# Tuning a minibinder against a YbjN domain

A glutamine near the end of a helix stands out on this site of the YbjN domain-containing protein from Aureispira, with a loop and a sheet of the starting minibinder gathered around it.

Target sequence: MLNLKKYYSTVEQAIIKIGLDPTKFRGEQEGEWTLHRGEYTIWIDVWNDPVEKVAYLQVVAPVIEIPEESQAVLFRDLLQINLQLCGIAFSVHGEKVVLKGTRVAEGLDVEEAHAMIMLISKYVSNFSPILLKRYFNSGEPGIPPK

Starting binder, 73 residues: RPRFPPIYLDDELPDNVEAFLARLEANGFYIPFVLGADDVYLIMAEDKDGDENFFLVDEDGNLLRQDGDFQFQ

Predicted structure:
């Protein structure tokens, strides 16, 4: 049986390193956190696979709504960009394009958890505005709100 | 060695954007991709240490935003 409390502590120390109080961002269940970085949301999850007896850390950030048109072009482009990303990839979740990174939690230290959160934050903040501008109608603002 | 060939999602880039890329390469960056939208271009570039930087430039090569620690000389 895996003890997830050490991984929760590791994640919360990473949130502290970002400069946030982790008690303010805990989700409804243990192993869930929701951070807000500017206008962007980052979901952090730690869970155990009881069959494989492996714990995971996952970070997910919504990027854009899936547009009604040009989906095939968008998805092909996202798959090409995925080839160049480090440990994080575009995926579809419901009606949204998300960025998602998942790793085995064993051996996770604070610096690694911090780096994952900072990397997905960097990716979403850089990709979201230009993807909006590229795949939604010309003339619409692609610049994120303040 | 490079991980994968660079991916330029647009067939043609403005001359001043290409000049910006050349300046990055002269400073030791590897540029895995460039993504354009109308009059702006997002450039992801890895420095010598493997740290990822983002540069947003306009079609004239002016830097609009940078996310990373690199400072041009």
């Amino acid at each position: 049986m895996l003890n997830l409390k050490k991984y929760y502590s590791t994640v919360e120390q990473a949130i502290i390193k970002i400069g946030l109080d982790p008690t303010k961002f805990r989700g409804e269940q243990e192993g869930e956190w929701t951070l807000h970085r500017g206008e962007y949301t980052i979901w952090i999850d730690v869970w155990n696979d009881p069959v494989e007896k492996v714990a995971y850390l996952q970070v997910v950030a919504p990027v854009i709504e899936i547009p009604e048109e040009s989906q095939a072009v968008l998805f092909r482009d996202l798959l090409q960009i995925n080839l160049q990303l480090c440990g994080i990839a575009f995926s579809v979740h419901g009606e949204k394009v998300v960025l998602k990174g998942t790793r085995v939690a064993e051996g996770l230290d604070v610096e690694e958890a911090h780096a994952m959160i900072m990397l997905i934050s960097k990716y979403v903040s850089n990709f979201s505005p230009i993807l909006l501008k590229r795949y939604f109608n010309s003339g619409e603002p692609g610049i994120p709100p303040k | 060695r490079p991980r994968f060939p660079p991916i330029y999602l647009d067939d043609e880039l403005p001359d001043n954007v290409e000049a910006f890329l050349a300046r990055l390469e002269a400073n030791g960056f590897y540029i895995p991709f460039v993504l354009g939208a109308d009059d702006v271009y997002l450039i992801m570039a890895e420095d010598k240490d493997g740290d990822e930087n983002f540069f947003l430039v306009d079609e004239d090569g002016n830097l609009l935003r940078q996310d990373g620690d690199f400072q041009f000389q």

That glutamine, Gln84, belongs to the target helix that also presents Asp77, Gln80, Ile81 and Leu83. A second helical stretch offers the hydrophobic Tyr123, Phe127 and Ile130, flanked by the positively charged Lys122, Lys133 and Arg134.

All structures and effects on binding described here came from computation, not from experiment. Each round mutated the parent sequence, meaning the leading design at that point, and was compared with it.

## The N-terminal loop and the face of the sheet

Round 1, Phe4Asn + Phe54Trp, was predicted to be neutral, and the parent sequence stayed. In the binder's N-terminal loop, Asn4 still touched the target's Leu83 and added a hydrogen bond to its backbone. On the third strand, Trp54 covered the same target residues as phenylalanine had: Lys122, Tyr123, Asn126 and Phe127. A larger aromatic ring apparently fitted, although the binder's Met44 lost contact with the target's Gln84.

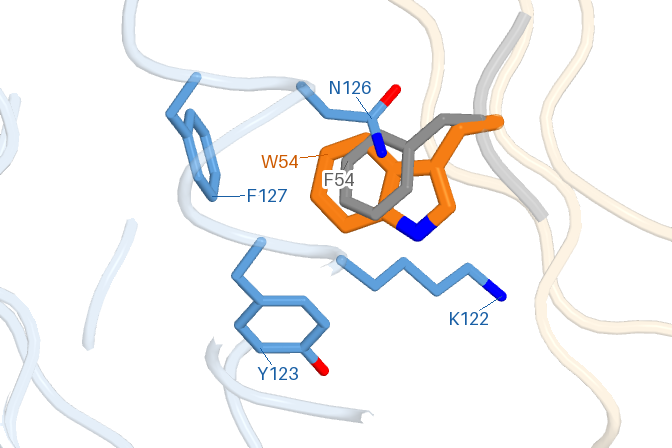
Phe54Trp beside Lys122, Tyr123, Asn126 and Phe127, with the old side chain in gray, the new one in orange and target residues in blue. Only one of the repeated predictions is pictured each time, with dashes for its possible hydrogen bonds; the text follows the consensus of the predictions, so the two can differ.

In round 2, Ala37Gln was predicted to be strongly deleterious and was discarded. The alanine, on the binder's first strand, had nestled against the target's Ile130, Lys133 and Arg134. Glutamine lost Ile130, and the backbone hydrogen bond between the binder's Leu9 and the target's Arg134 also disappeared. A longer, polar side chain probably disturbed a close fit.

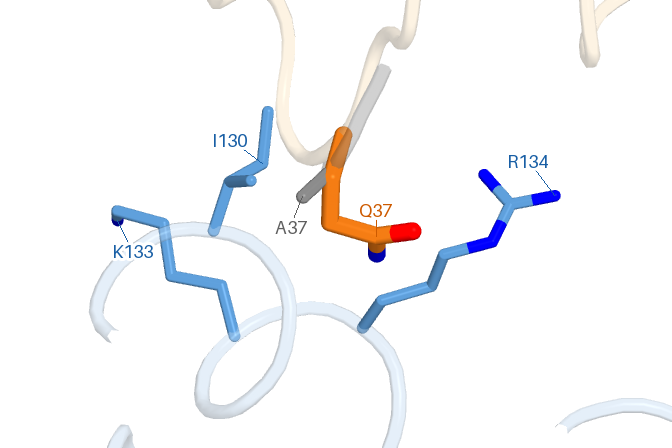
Ala37Gln with the target's Ile130, Lys133 and Arg134.

Pro5Ser + Asp10Gln, in round 3, had a neutral predicted effect and was not retained. Ser5 kept the loop's backbone hydrogen bond to the target's Gln84. Uncharged Gln10 only grazed the target's Arg134, with which aspartate had formed a salt bridge, and the bridge from the binder's Asp38 to the target's Lys133 went too. These peripheral charge pairs seemed dispensable, perhaps because water competes well for exposed charges.

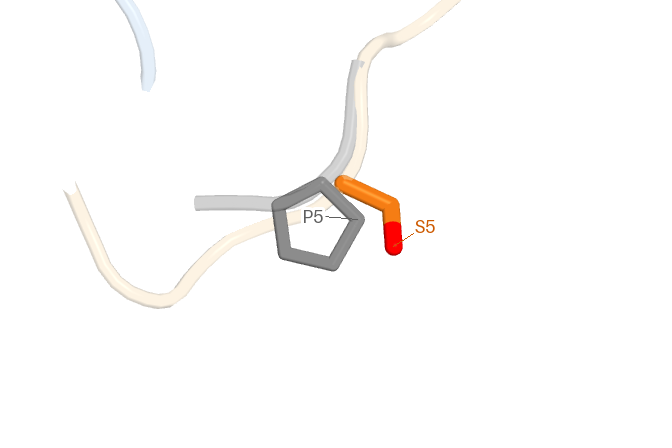
Pro5Ser, with no target residue near enough to be drawn.

Round 4 introduced Phe4Leu + Phe54Glu, which was predicted to be strongly deleterious and was dropped. Leu4 maintained contact with the target's Leu83. Glu54 formed a salt bridge with the target's Lys122 but gave up Tyr123, Asn126 and Phe127. The binder's Leu35 and Met44 picked up some of that aromatic surface, while backbone hydrogen bonds from its Pro5 and Glu52 were lost. Replacing a ring with a charge on a hydrophobic patch was the likelier cause, though neither mutation was tested alone.

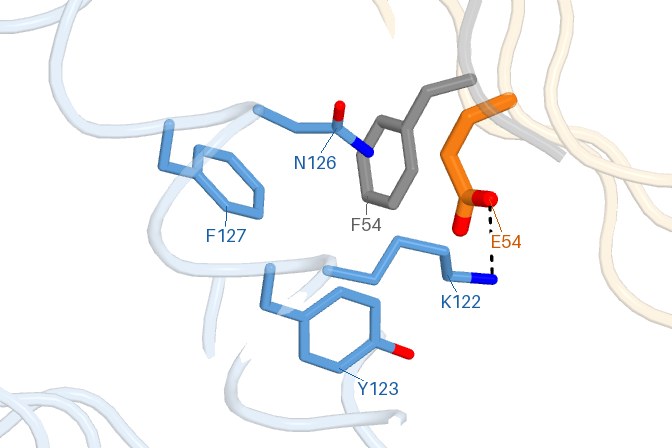
Phe54Glu with the target's Lys122, Tyr123, Asn126 and Phe127.

## The central strands and the edge of the sheet

For Asp10Glu + Leu42Pro, in round 5, the prediction was strongly deleterious, leaving the parent sequence unchanged. Asp10 had paired with the target's Arg134, and Leu42, on the second strand, had rested against the target's Asn126, Phe127 and Ile130. The mutant could not be docked reliably, so its contacts are unknown. Proline lacks the amide hydrogen used in strand pairing, which makes it the more plausible culprit.

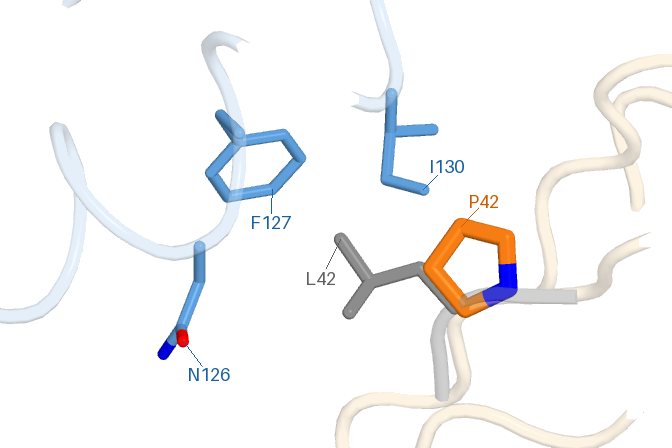
Leu42Pro with the target's Asn126, Phe127 and Ile130.

Round 6 tested Leu42Met, which was predicted to be neutral, so leucine stayed. Methionine reached the same three target residues, as suits a flexible hydrophobic side chain of similar size. Nearby, the binder's Asp67 drew against the target's Asn126, and its Met44 slipped away from the target's Gln84.

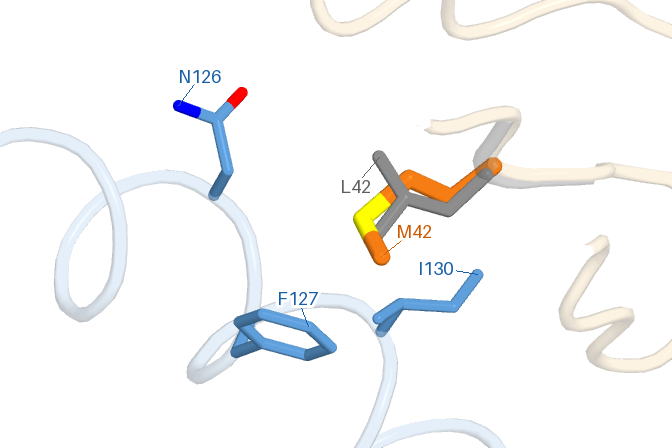
Leu42Met with the target's Asn126, Phe127 and Ile130.

Glu52Pro, in round 7, was predicted to be beneficial and entered the parent sequence. The glutamate, on the third strand, had touched and hydrogen-bonded to the target's Tyr123. Proline gave that up and kept only the backbone hydrogen bond to the target's Lys122. The contacts did not explain the gain, but removing a charge beside an aromatic surface may have lowered the cost of shedding water.

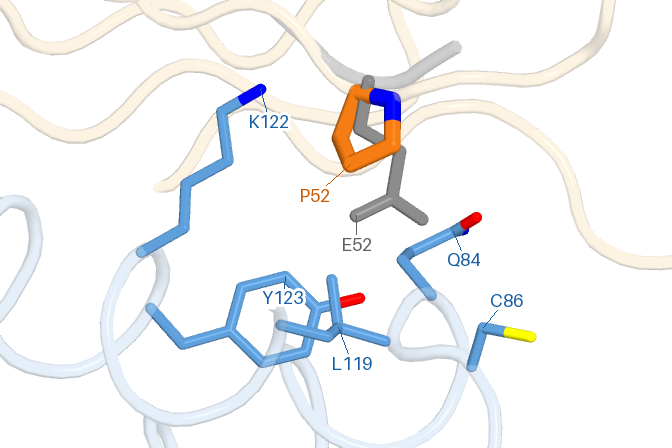
Glu52Pro among the target's Gln84, Cys86, Leu119, Lys122 and Tyr123.

In round 8, Pro32Asn was predicted to be beneficial and was carried forward. On the first strand, proline had simply leaned against the target's Gln84. Asparagine kept that contact and hydrogen-bonded to it through both backbone and side chain, while the binder's neighbouring Phe33 let go of it. Replacing proline frees a backbone amide, which may have suited the glutamine's polar tip.

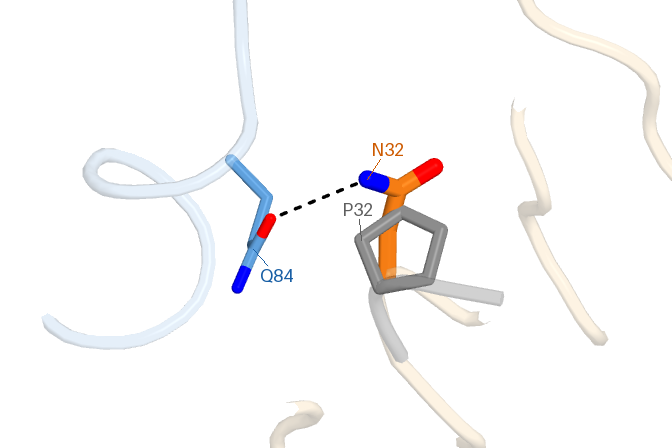
Pro32Asn beside the target's Gln84.

## The polar rim

Round 9, Asp67Glu, gave a neutral prediction and was set aside. On the binder's fourth strand, the longer acid preserved the hydrogen bond to the target's Asn126 but no longer lay against its Lys122. Either length seemed adequate at this edge.

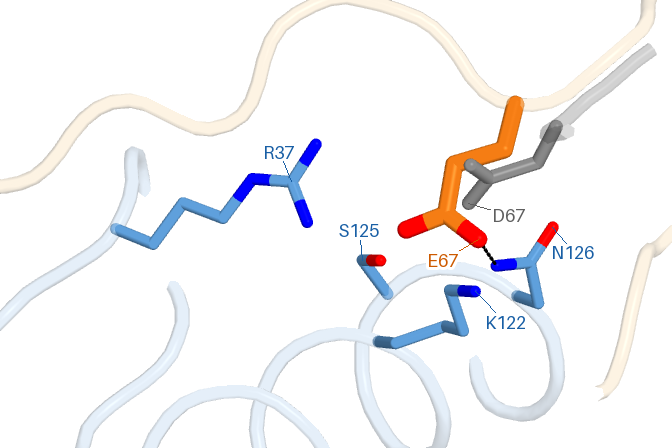
Asp67Glu with the target's Arg37, Lys122, Ser125 and Asn126.

Val40Glu, in round 10, was predicted to be neutral and was not adopted. Valine, on the second strand, had touched the target's Lys133. Glutamate formed a salt bridge with that lysine, but the binder's Asp38 lost its own. The lysine appeared merely to have changed partners.

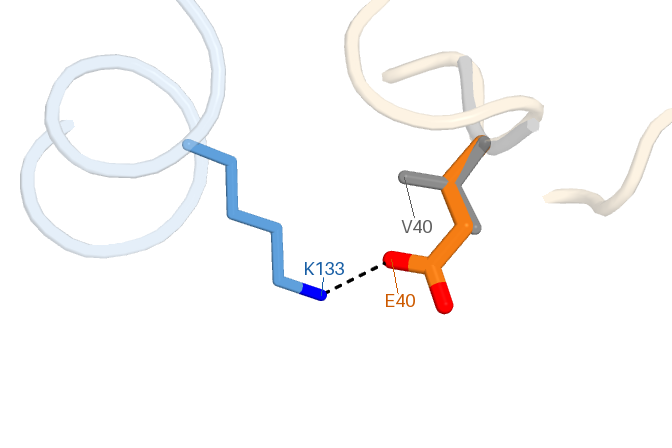
Val40Glu beside the target's Lys133.

## Along the strands

In round 11, Pro52Ile was predicted to be neutral, so proline remained. Isoleucine kept the backbone hydrogen bond to the target's Lys122, although the one from the binder's Asn32 to the target's Gln84 lapsed. That two nonpolar residues served equally suggested that round 7 owed more to losing glutamate than to proline's rigidity.

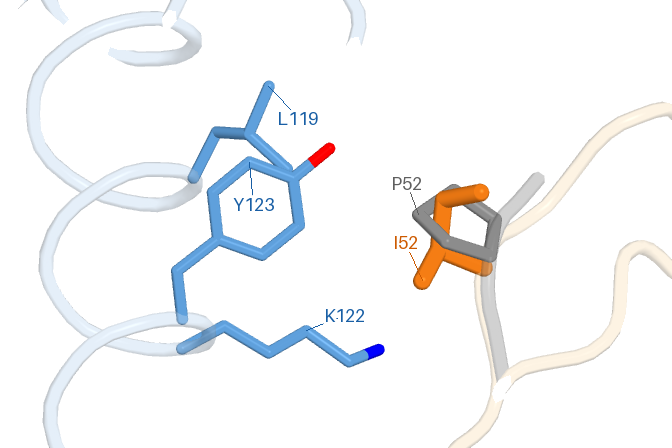
Pro52Ile with the target's Leu119, Lys122 and Tyr123.

The prediction for Tyr41Leu, in round 12, was neutral, and tyrosine was kept. Both side chains only brushed the target's Ile130. Successive residues in a strand point to opposite faces, so position 41 probably looked away from the surface that Leu42 engaged.

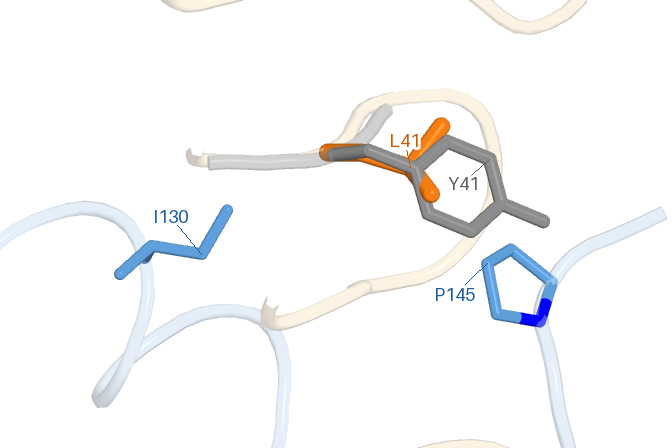
Tyr41Leu with the target's Ile130 and Pro145.

Round 13 brought Asn32Leu, predicted to be neutral and not retained. Leucine could not make asparagine's side-chain hydrogen bond to the target's Gln84, but it kept the contact and the backbone bond. The binder's Met44 shifted from Gln84 to the target's Tyr123. A polar side chain thus seemed optional at position 32, and what both residues shared was a backbone unconstrained by proline.

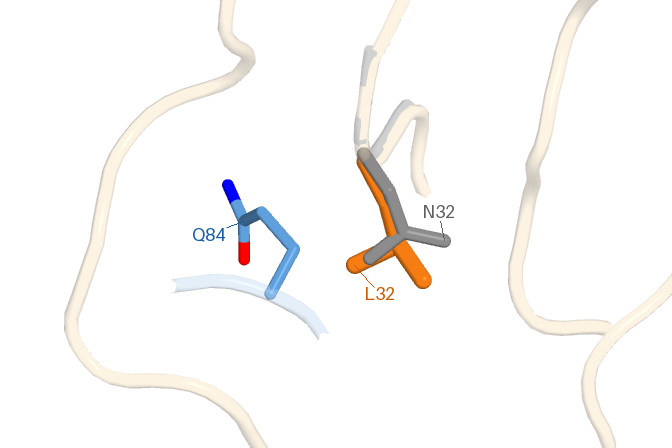
Asn32Leu beside the target's Gln84.

Leu42Tyr, in round 14, was predicted to be strongly deleterious and was rejected. In this parent sequence, leucine touched the target's Phe127 and Ile130, whereas tyrosine reached only Ile130. The binder's Ala37 also lost Ile130, its Val40 lost Lys133, and its Asn32 lost the backbone bond to Gln84, though Pro52 gained the target's Leu119. The bulky, rigid ring probably pushed the sheet out of place.

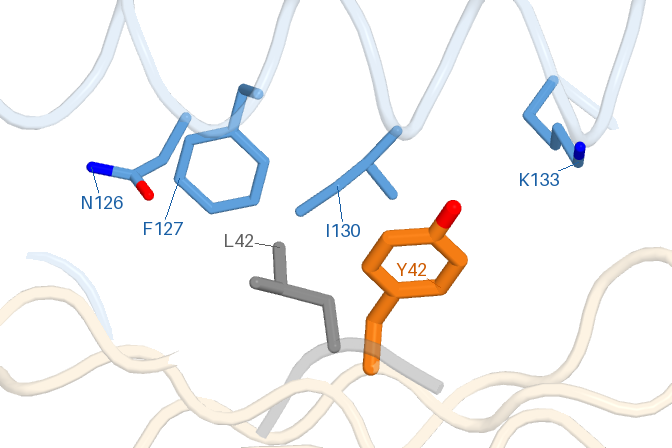
Leu42Tyr with the target's Asn126, Phe127, Ile130 and Lys133.

## Hydrophobic contacts and outlying positions

Round 15, Leu9Phe + Phe29Leu, was predicted to be beneficial, and both mutations joined the parent sequence. Like leucine, Phe9 lay against the target's Asp77, Gln80 and Ile81 and held a backbone hydrogen bond to its Arg134. Position 29, in a binder loop, made no lasting contact with the target in either form. The larger ring at 9 may have filled its space better, but the contacts were unchanged and the credit could not be divided.

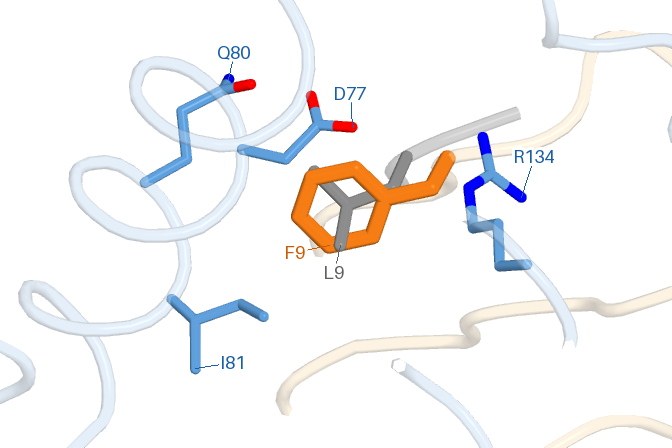
Leu9Phe with the target's Asp77, Gln80, Ile81 and Arg134.

In round 16, Leu42Val + Phe54Trp was predicted to be deleterious and was left behind. The shorter valine kept the target's Ile130 but lost Phe127. Trp54 retained the target's Tyr123, Asn126 and Phe127 but lost Lys122, while the binder's Met44 gained Tyr123. Tryptophan had been tolerated in round 1, which pointed toward valine, although that comparison involved another parent sequence and another accompanying mutation.

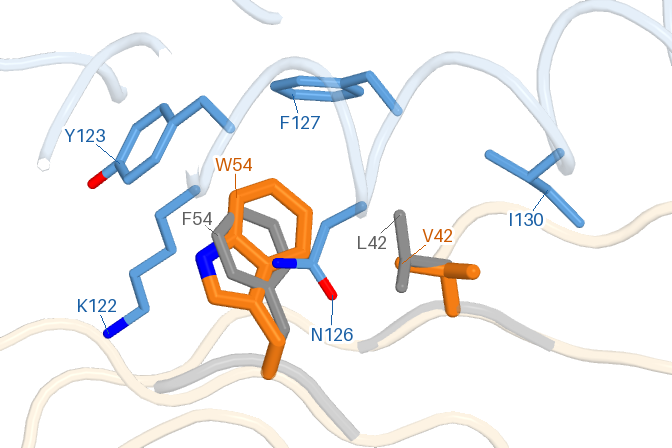
Leu42Val + Phe54Trp with the target's Lys122, Tyr123, Asn126, Phe127 and Ile130.

Phe4Tyr, in round 17, was neutral in the prediction and was not kept. Tyrosine touched the target's Leu83 just as phenylalanine had, and its hydroxyl found no new partner there.

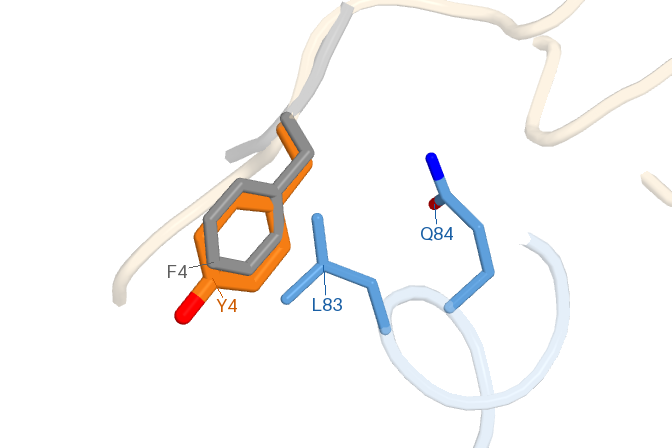
Phe4Tyr with the target's Leu83 and Gln84.

Round 18 combined Glu25Lys + Val40Glu, which was predicted to be neutral and left the parent sequence as it was. Position 25, on the binder's helix, had no persistent target contact with either charge. Glu40 again replaced valine's contact with a salt bridge to the target's Lys133, and again the binder's Asp38 lost its bridge.

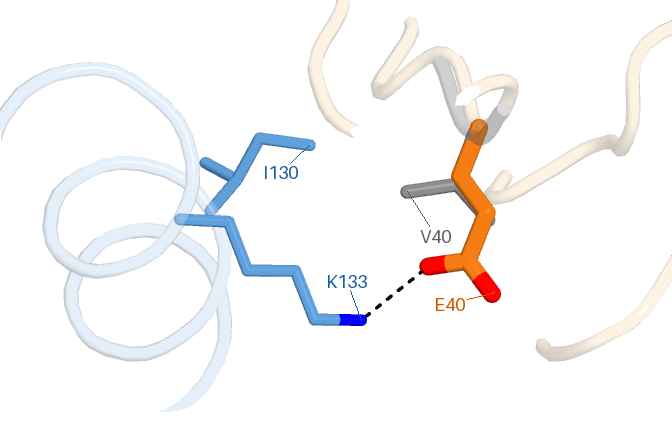
Val40Glu with the target's Ile130 and Lys133.

## The assembled interface

The best design carried Leu9Phe + Phe29Leu + Pro32Asn + Glu52Pro. It was predicted to bind far better than the starting design, and its interface was modelled with confidence.

Final binder: RPRFPPIYFDDELPDNVEAFLARLEANGLYINFVLGADDVYLIMAEDKDGDPNFFLVDEDGNLLRQDGDFQFQ

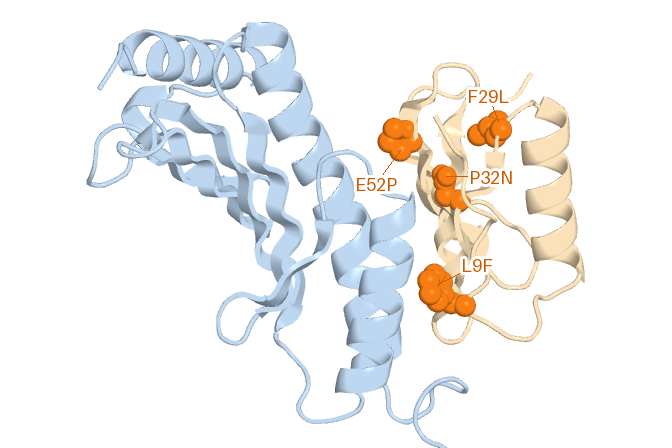
The whole final complex, with the target in pale blue, the binder in pale orange and the side chains that differ from the start as orange spheres.

The predictions favored a closely fitted hydrophobic face over the target's Tyr123, Phe127 and Ile130. On the binder, that meant an aromatic ring at 54, a medium-sized leucine or methionine at 42 and a small alanine at 37, with Phe33 and Leu35 alongside. They also favored a nonpolar residue at 52 near the target's Lys122, asparagine or leucine in place of proline at 32 beside its Gln84 and, as tested together with Leu29, phenylalanine at 9 against its Ile81.

They disfavored glutamine at binder position 37 and tyrosine at 42. In paired mutations, they also argued against proline or valine at 42 and glutamate at 54. Rearranging charges around the target's Lys133 and Arg134 brought no predicted gain, so a design for this site is expected to depend more on the fit of its hydrophobic centre than on salt bridges at its rim.